# Antibody Fv mutants against a C-type lysozyme inhibitor domain-containing protein

Target, from Betaproteobacteria: MKKTVLSLLAFALAACASVPEGMQKETPMNRVHYRCASGEQIEVRYFPLQGVAVLVREGRTLELQQQVSASGFWYSNGPTSLRGKGQQLTLEIGRMVPIQCEASDD

Starting Fv, with heavy (HC) and light (LC) chains each numbered sequentially: VH: QVKLVESGGGVVQPGRSLRLSCEASGFTFRKYAMHWVRQAPGKGLEWVAVIWDGSSNKYYADSVKGRFTISRDNSKNTVFMQMDSLRAEDTAVYYCHRLYLGPTEVEDYWGQGTLVTVSS VL: DIQMTQSPSTLSASVGDRVTITCRASQFISNYLAWYQQKPGKAPKLLIYKASNLQSGVPSRFSGSGSETHFTLTISSLQPDDVATYYCQEYYDDPNTFGQGTKVEIK

Backbone model:
């Protein structure tokens, strides 16, 4: 949990110069864990207002941009894509066989 | 707040054309597909068309293929539908619709509709 | 294209009755099924998505069930405010097809 440390740090940094009201609102972030058919578990952090998804895989992060899709979702940086509808996710990496994933409760 | 406002409806004779517009606000328009859905008087909802991005991903119901063209102008936050060779059965309220089933959110927005009447 | 068939076309029931509406898809659509409520002169409103998930702000007397090709919308205790036409919609593929609608009335 980063909240306590971030709160103290934010006030300490801003307290050296008064923090303007309404500034530094946390960006809404939604974390989803997925279990994939490959046996792998991955985490995706969605930032709906920014149109960004962050794929967390093997201790690395990869930022993906929202793309236009009909009623489902699609995030991509070119070589890597996340596509799906609701709880279902297809992970595509280059020309590899797409990996099917489903949201899990952890 | 998300708002969708349709315009361009009216009364026309069969064989004529109309152009509908839907102006959007309250979201990053270029990031979402936009749909047209129509409803003939006293009838059910009929999906008509969708445009994904720019202009390359466009899909139509069989009933309007070859006659209707969906397009968008992301700089004006507007989706259009050019309706050519109109028929009496095209008489309907036309809705602009955005349905988004995101990984963590569901968004359903409709405009108020614009009436198109095709009659001799 | 996928065809969506609702039944019944019209339903009359008393206040407090349990009401069930069915929707059948011509082919497999998993659970990618939405239910909409439409009152006269208004745009439709989403009630349920993914077959069984209640949209925010929708009364708990509404529920959905089903998967694959057979789906139901249930109103556990019909209220006067529920008089409307109800539509199912598949969003498994493009185009996203609506059912023909079910008009619910109070007798």
């Amino acid at each position: 949990m980063k909240k306590t440390v971030l709160s103290l740090l934010a006030f300490a940094l801003a307290a050296c110069a008064s923090v303007p009201e309404g500034m530094q609102k946390e960006t809404p972030m939604n974390r989803v864990h997925y279990r994939c058919a490959s046996g792998e578990q991955i985490e995706v952090r969605y930032f709906p207002l920014q149109g960004v998804a962050v794929l967390v895989r093997e201790g690395r992060t990869l930022e993906l941009q929202q793309q236009v899709s009909a009623s489902g979702f699609w995030y991509s940086n070119g070589p890597t894509s996340l596509r799906g509808k609701g709880q279902q996710l297809t992970l595509e990496i280059g020309r590899m066989v797409p990996i099917q994933c489903e949201a899990s409760d952890d | 707040q998300v708002k969708l406002v349709e315009s361009g409806g009216g009364v026309v004779q069969p064989g004529r054309s109309l152009r509908l517009s839907c102006e959007a606000s309250g979201f990053t328009f270029r990031k979402y597909a936009m749909h047209w859905v129509r409803q003939a008087p006293g009838k059910g909802l009929e999906w008509v068309a969708v445009i994904w991005d720019g202009s390359s991903n466009k899909y139509y119901a069989d009933s309007v293929k070859g006659r209707f063209t969906i397009s968008r102008d992301n700089s004006k936050n507007t989706v259009f539908m050019q309706m050519d060779s109109l028929r009496a059965e095209d008489t309907a309220v036309y809705y602009c619709h955005r349905l988004y089933l995101g990984p963590t959110e569901v968004e359903d927005y409709w405009g108020q509709g614009t009436l198109v009447t095709v009659s001799s | 294209d996928i065809q969506m068939t609702q039944s019944p076309s019209t339903l009359s029931a008393s206040v407090g009755d349990r009401v069930t509406i069915t929707c059948r898809a011509s082919q497999f659509i998993s659970n990618y099924l939405a239910w909409y409520q439409q009152k006269p002169g208004k745009a439709p409103k989403l009630l349920i998505y993914k077959a069984s998930n209640l949209q925010s702000g929708v009364p708990s007397r509404f529920s959905g069930s089903g998967s694959e090709t057979h789906f139901t919308l249930t109103i556990s205790s019909l209220q006067p405010d529920d008089v409307a036409t109800y539509y199912c919609q598949e969003y498994y593929d493009d185009p996203n097809t609506f059912g023909q609608g079910t008009k619910v009335e109070i007798k």

All structures and binding outcomes here were predicted from models rather than measured.

## Mutant 1

Checked in silico, HC L99R + HC G102S + LC Y91L + LC D93N looked like a downgrade. Neither the starting Fv nor this mutant could be placed reliably on the target, so contacts offered no explanation. The starting Fv remained the parent sequence.

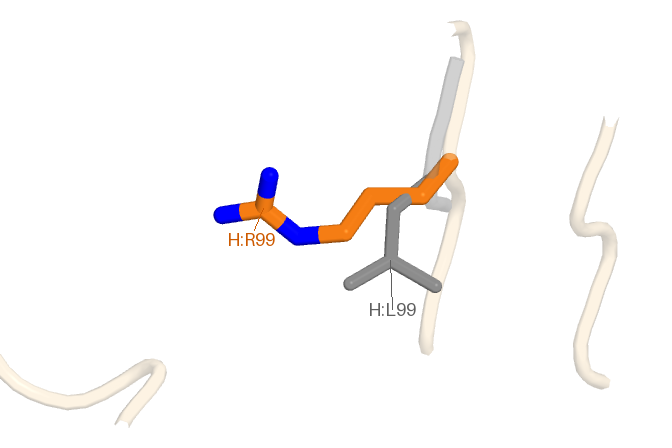
HC L99R is shown with the old binder laid onto the new pose and no target residue near enough to draw; close-ups show old side chains in gray, new ones in orange and target residues in blue. These views use one predicted model apiece and draw its polar contacts as dashes; the description keeps to bonds found in a majority of the models.

## Mutant 2

Making HC K31Y + HC Y32F raised predicted binding. A well-defined pose emerged, in which HC Tyr31 rested against target Gln66 and formed a backbone-to-backbone hydrogen bond with target Ser69. HC Phe32 only grazed target Gln66, Val68 and Ser69. A flat ring may suit the glutamine surface better than a flexible, charged lysine, although neither swap was tested alone. Both entered the parent sequence.

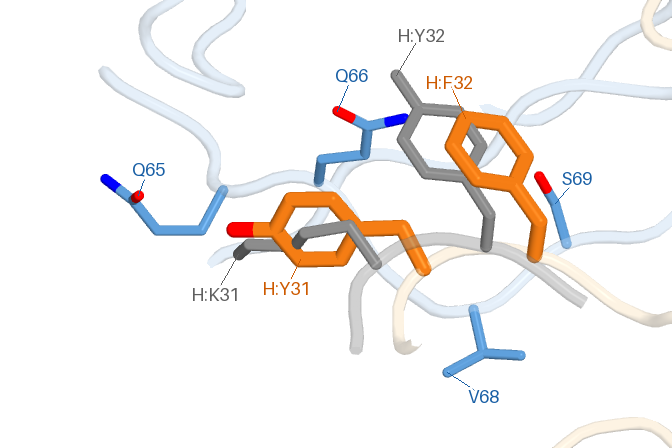
HC K31Y + HC Y32F are shown with target Gln65, Gln66, Val68 and Ser69.

## Mutant 3

When HC F32R + HC H35L + HC T104P + LC Y32N was applied, modelled binding weakened sharply. The mutant had no dependable pose. In the parent sequence, HC Thr104 had lain against target Asn30 and hydrogen-bonded to it, while LC Tyr32 had leaned on target Lys85. Proline lacks threonine's hydroxyl and asparagine offers less surface than tyrosine, so either swap may have contributed. All were discarded.

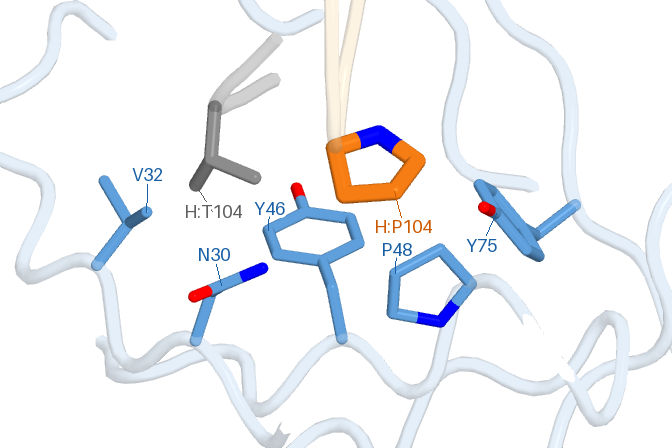
HC T104P is overlaid on the earlier pose, with target Asn30, Val32, Tyr46, Pro48 and Tyr75.

## Mutant 4

In silico, HC R30L + HC Y31F + HC L99T + LC Y32F amounted to a major downgrade. Its placement was uncertain. Both tyrosine swaps kept the ring but removed the hydroxyl, beside target Gln66 (HC) and Lys85 (LC). Neither hydroxyl had shown a hydrogen bond to the target, and HC Arg30 and Leu99 had made only marginal contact, so the cause was unclear. The parent sequence was kept.

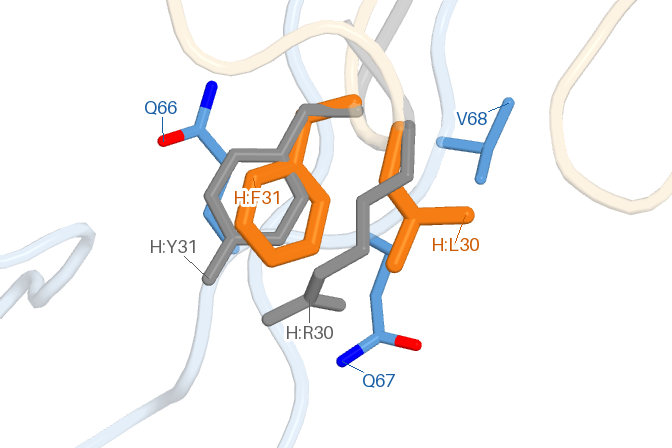
HC Y31F + HC R30L are overlaid on the earlier pose, with target Gln66, Gln67 and Val68.

## Mutant 5

With LC Y92H, predicted binding went up. Like the tyrosine before it, LC His92 only brushed target Lys85, but LC Lys50 gained a hydrogen bond to that residue's backbone. The benefit may therefore have been indirect, with the smaller ring letting the light chain settle against this target loop. The swap was carried forward.

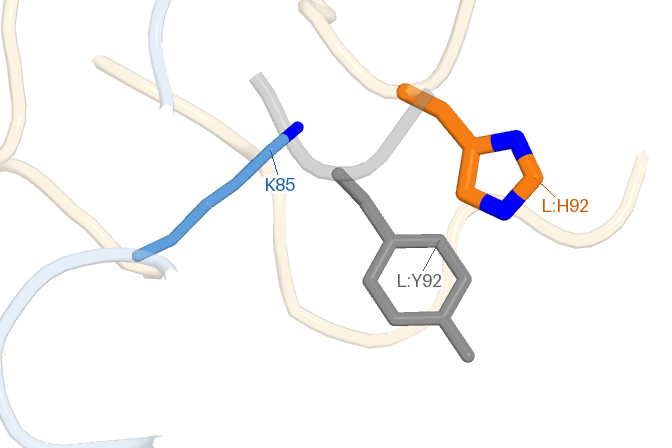
LC Y92H is shown with target Lys85.

## Mutant 6

Applying HC Y31L + HC F32S + HC A33G + HC L99H greatly weakened computed binding. HC Leu31 still met target Gln66 but lost the tyrosine's contact with target Gly51 and its backbone bond to target Ser69. HC Gly33 kept its own backbone bond to Ser69 but, lacking a methyl group, no longer pressed on target Ala70. HC Ser32 and His99 made only faint contact.

Elsewhere, HC Trp52 left target Val68, and LC Lys50 lost its hydrogen bonds to target Lys85 and Gln88. New contacts from HC Arg98, Leu101 and Thr104 apparently did not compensate for a looser fit around CDR-H1. The mutant was dropped.

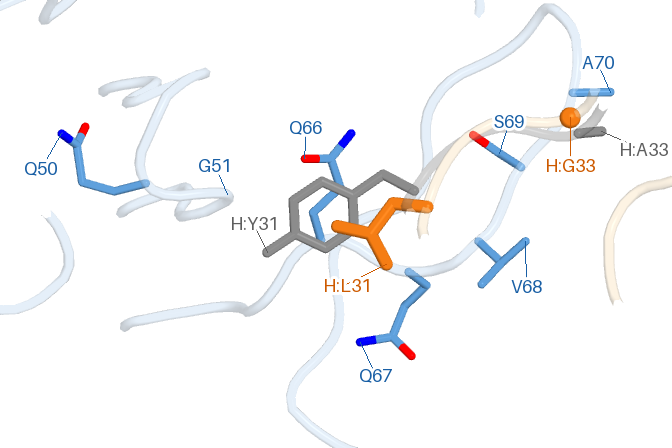
HC Y31L + HC A33G are shown with target Gln50, Gly51 and Gln66 through Ala70.

## Mutant 7

Checked computationally, LC D93S came out as a downgrade. The swap removed a negative charge from CDR-L3, but neither side chain touched the target consistently, so contacts did not account for the decline. The parent sequence kept its aspartate.

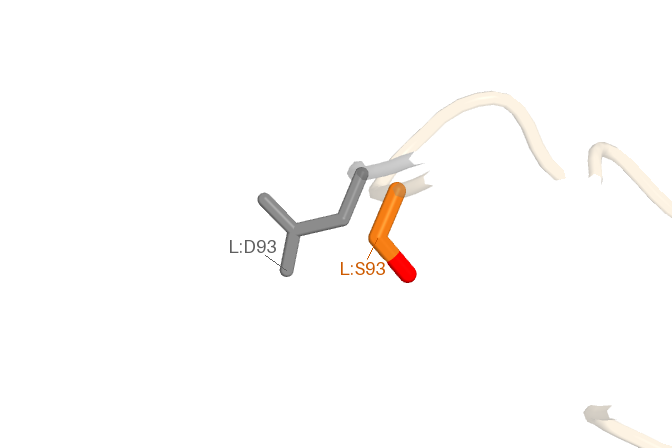
LC D93S is shown with no target residue near enough to draw.

## Mutant 8

Making HC D53M lowered predicted binding steeply. HC Asp53 in CDR-H2 had sat against target Val68. Methionine might seem a natural partner for valine, yet the mutant could not be positioned with confidence. The short, charged aspartate may have fitted the space better or helped to shape its own loop, and it was retained.

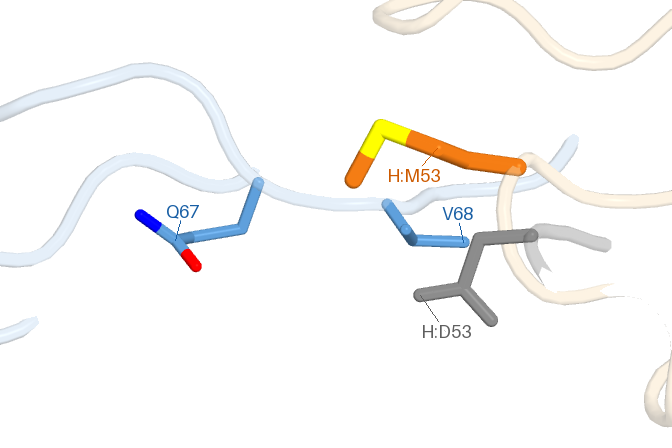
HC D53M is shown with target Gln67 and Val68.

## Mutant 9

When HC Y31F + HC L99F + HC P103S + HC T104F was applied, modelled binding became much weaker. No reliable pose remained. HC Pro103 had nestled against target Tyr46 and Phe73, a favorable pairing of proline with aromatic rings that serine would mimic poorly. HC Phe104 also lacked the hydroxyl suited to target Asn30. These were plausible causes, but no swap was isolated and none was kept.

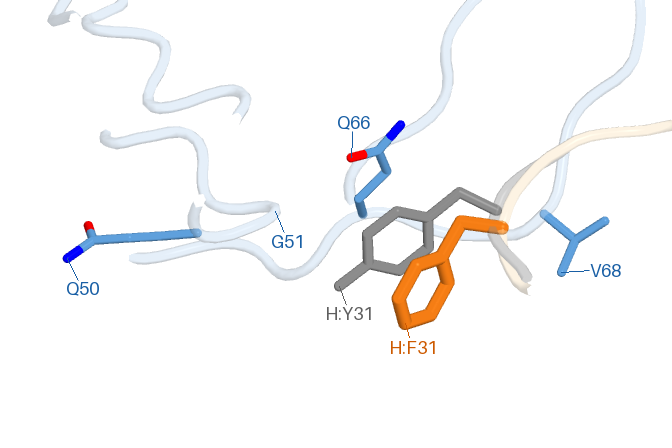
HC Y31F is overlaid on the earlier pose, with target Gln50, Gly51, Gln66 and Val68.

## Mutant 10

Evaluated in silico, HC G102D + HC P103A + HC T104Y + LC Y32Q was a large downgrade. The binding position was unresolved. The swaps added charge where HC Gly102 had skimmed target Phe73 and Gly86, removed the HC Pro103 ring and put a bulky residue beside target Asn30. They also took away the aromatic surface against target Lys85. Any of these could have mattered, and the parent sequence stood.

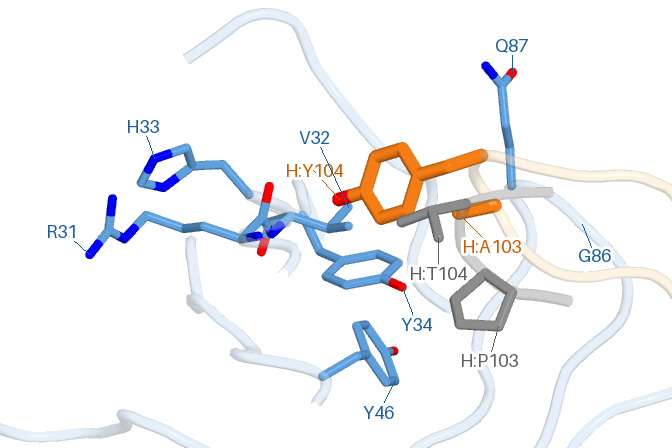
HC P103A + HC T104Y are overlaid on the earlier pose, with target Arg31 through Tyr34, Tyr46, Gly86 and Gln87.

## Mutant 11

With HC Y31W + HC L101V + HC G102Q + LC K50Y, predicted binding fell substantially. The model gave no trustworthy arrangement. HC Leu101 had formed backbone hydrogen bonds with target Ser71 and Gly86, linking separate target loops, and a β-branched valine followed by glutamine may have distorted that stretch. LC Tyr50 also removed the lysine that had bonded to target Lys85 and Gln88. The swaps were set aside.

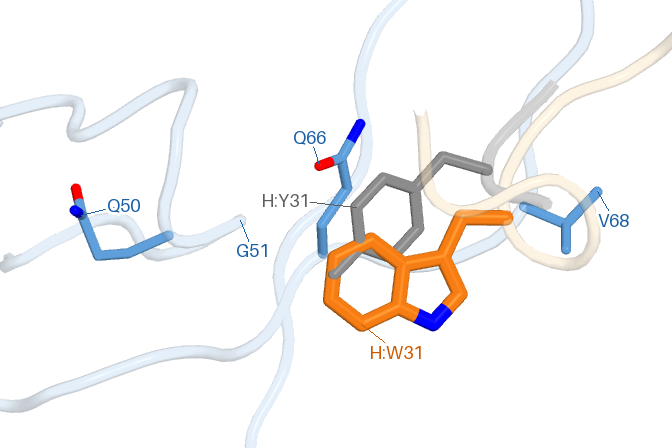
HC Y31W is shown with target Gln50, Gly51, Gln66 and Val68.

## Mutant 12

Applying HC F32L + HC D53L + HC Y100F + HC L101Y weakened computed binding severely. The pose was again uncertain. HC Tyr100 had covered target Gly72 and Phe73, and phenylalanine preserved its ring, whereas tyrosine added bulk where HC Leu101 had met target Lys85. Replacing HC Asp53 with a hydrophobic residue echoed mutant 8 and may have contributed. Nothing was carried forward.

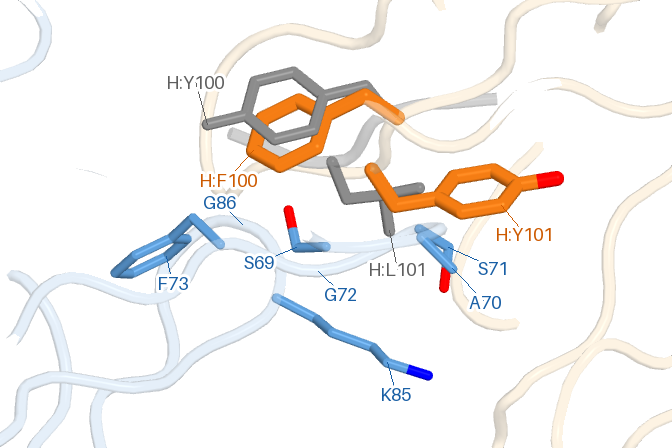
HC Y100F + HC L101Y are overlaid on the earlier pose, with target Ser69 through Phe73, Lys85 and Gly86.

## Mutant 13

Checked in silico, HC W52K + HC L99F + HC Y100Q + HC G102V looked like a steep downgrade. It found no well-supported pose. HC Trp52 had spanned target Val68, Ser69 and Ala70, a largely nonpolar patch that probably suited lysine's charge poorly. HC Gln100 gave up the ring against target Phe73, and HC Val102 may have crowded CDR-H3. The parent sequence was unchanged.

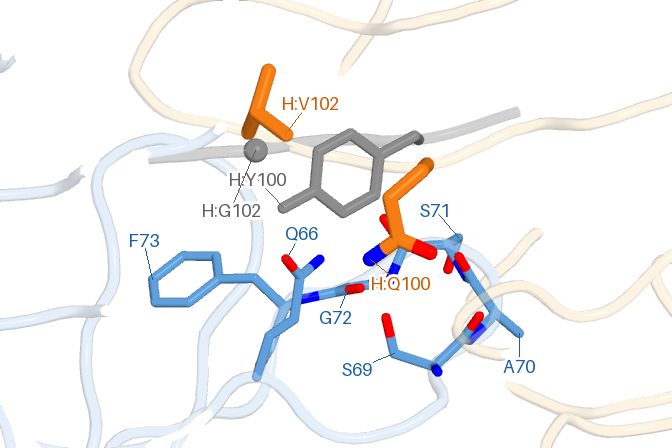
HC Y100Q + HC G102V are overlaid on the earlier pose, with target Gln66 and Ser69 through Phe73.

## Mutant 14

Making LC N96F reduced predicted binding. The asparagine had made no lasting target contact, whereas LC Phe96 reached target Ser71. However, HC Tyr31 lost its backbone bond to target Ser69, and HC Trp52 came away from target Val68 and Ser69. The added ring seemed to nudge this target loop off the heavy chain, and the swap was not adopted.

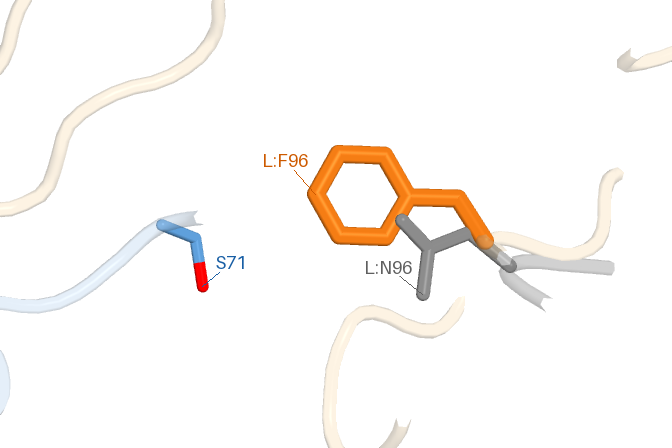
LC N96F is shown with target Ser71.

## Mutant 15

When HC A33M + HC G102L was applied, modelled binding weakened drastically. The mutant could not be reliably placed. HC Ala33 had lain close against target Ala70, with a backbone bond to target Ser69, and HC Gly102 had bordered target Phe73 and Gly86. Both swaps enlarged very small residues, so crowding was a likely explanation. Neither was kept.

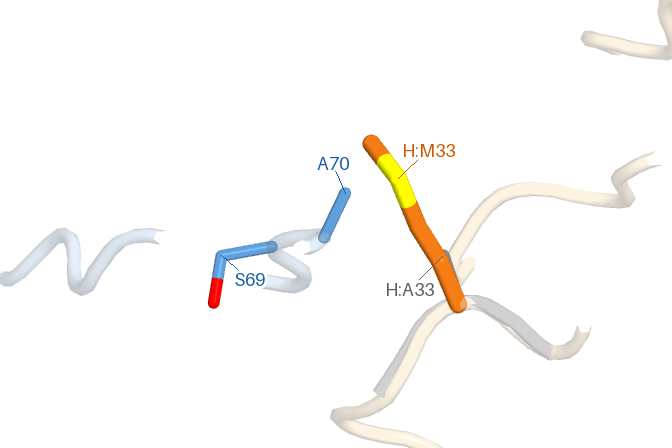
HC A33M is overlaid on the earlier pose, with target Ser69 and Ala70.

## Mutant 16

In silico, HC W52L + HC S55E + LC D93S + LC P95K amounted to a major upgrade. HC Leu52 covered target Val68, Ser69 and Ala70, as tryptophan had, while the other swapped positions made no persistent target contact before or after. HC Tyr31 gained contact with target Gln50 and a hydrogen bond to its backbone, and HC His35 bonded to the backbone of target Ala70. Lost were the backbone bonds from HC Tyr31 and Ala33 to target Ser69, and from LC Lys50 to the target Lys85 backbone.

The smaller leucine may have let the target loop reseat, but no swap could be credited individually. LC D93S had been unfavorable alone, so its effect was either outweighed or dependent on context. All these swaps were adopted.

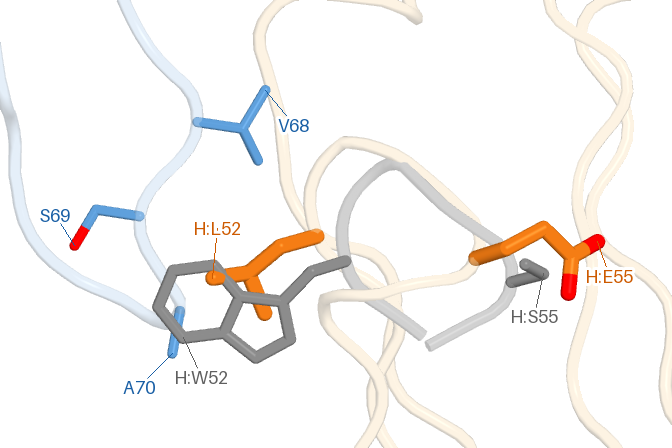
HC W52L + HC S55E are shown with target Val68, Ser69 and Ala70.

## Best design

Mutant 16 was the best overall, with a confidently modelled interface and far better predicted binding than the starting Fv. It carried HC K31Y + HC Y32F + HC W52L + HC S55E + LC Y92H + LC D93S + LC P95K.

Final sequence: VH: QVKLVESGGGVVQPGRSLRLSCEASGFTFRYFAMHWVRQAPGKGLEWVAVILDGESNKYYADSVKGRFTISRDNSKNTVFMQMDSLRAEDTAVYYCHRLYLGPTEVEDYWGQGTLVTVSS VL: DIQMTQSPSTLSASVGDRVTITCRASQFISNYLAWYQQKPGKAPKLLIYKASNLQSGVPSRFSGSGSETHFTLTISSLQPDDVATYYCQEYHSDKNTFGQGTKVEIK

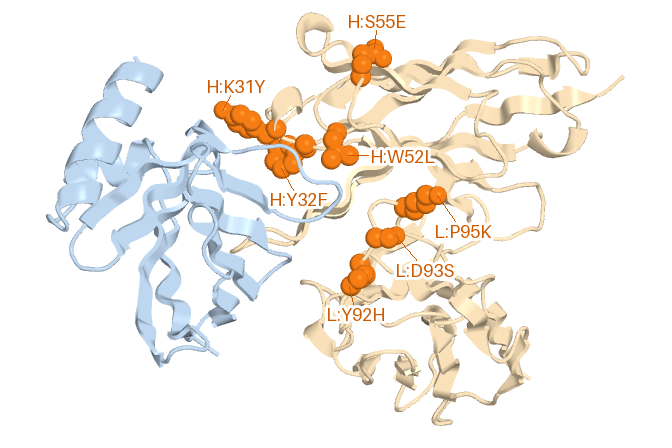
The final complex is shown with the target in pale blue, the binder in pale orange and side chains that differ from the start as orange spheres.

## What the predictions favored against this target

Around the target's Val68–Ala70 loop, the predictions favored a close fit from modest side chains: nonpolar HC Ala33 and Leu52, short acidic HC Asp53, and HC His35 as a hydrogen-bond partner. HC Tyr31 supplied a ring against target Gln50, Gly51 and Gln66, and a hydrogen bond to the Gln50 backbone.

In CDR-H3, they favored rings at HC Tyr100 and Pro103 against the target's Phe73 region, glycine at HC 102, and a small polar HC Thr104 for target Asn30. HC Leu101 linked target Ser71 and Gly86 through its backbone. In the light chain, Tyr32 and Tyr91 lay against target Lys85, the backbones of LC Tyr91 and His92 hydrogen-bonded to it, and LC Lys50 formed a salt bridge with target Glu102.

Single swaps argued against methionine at HC 53, phenylalanine at LC 96 and LC D93S on its own. Combined swaps suggested, less conclusively, avoiding bulk at HC 33 and 102, charge at HC 52, and replacement of HC Tyr31, LC Tyr32 or the HC Tyr100–Thr104 stretch.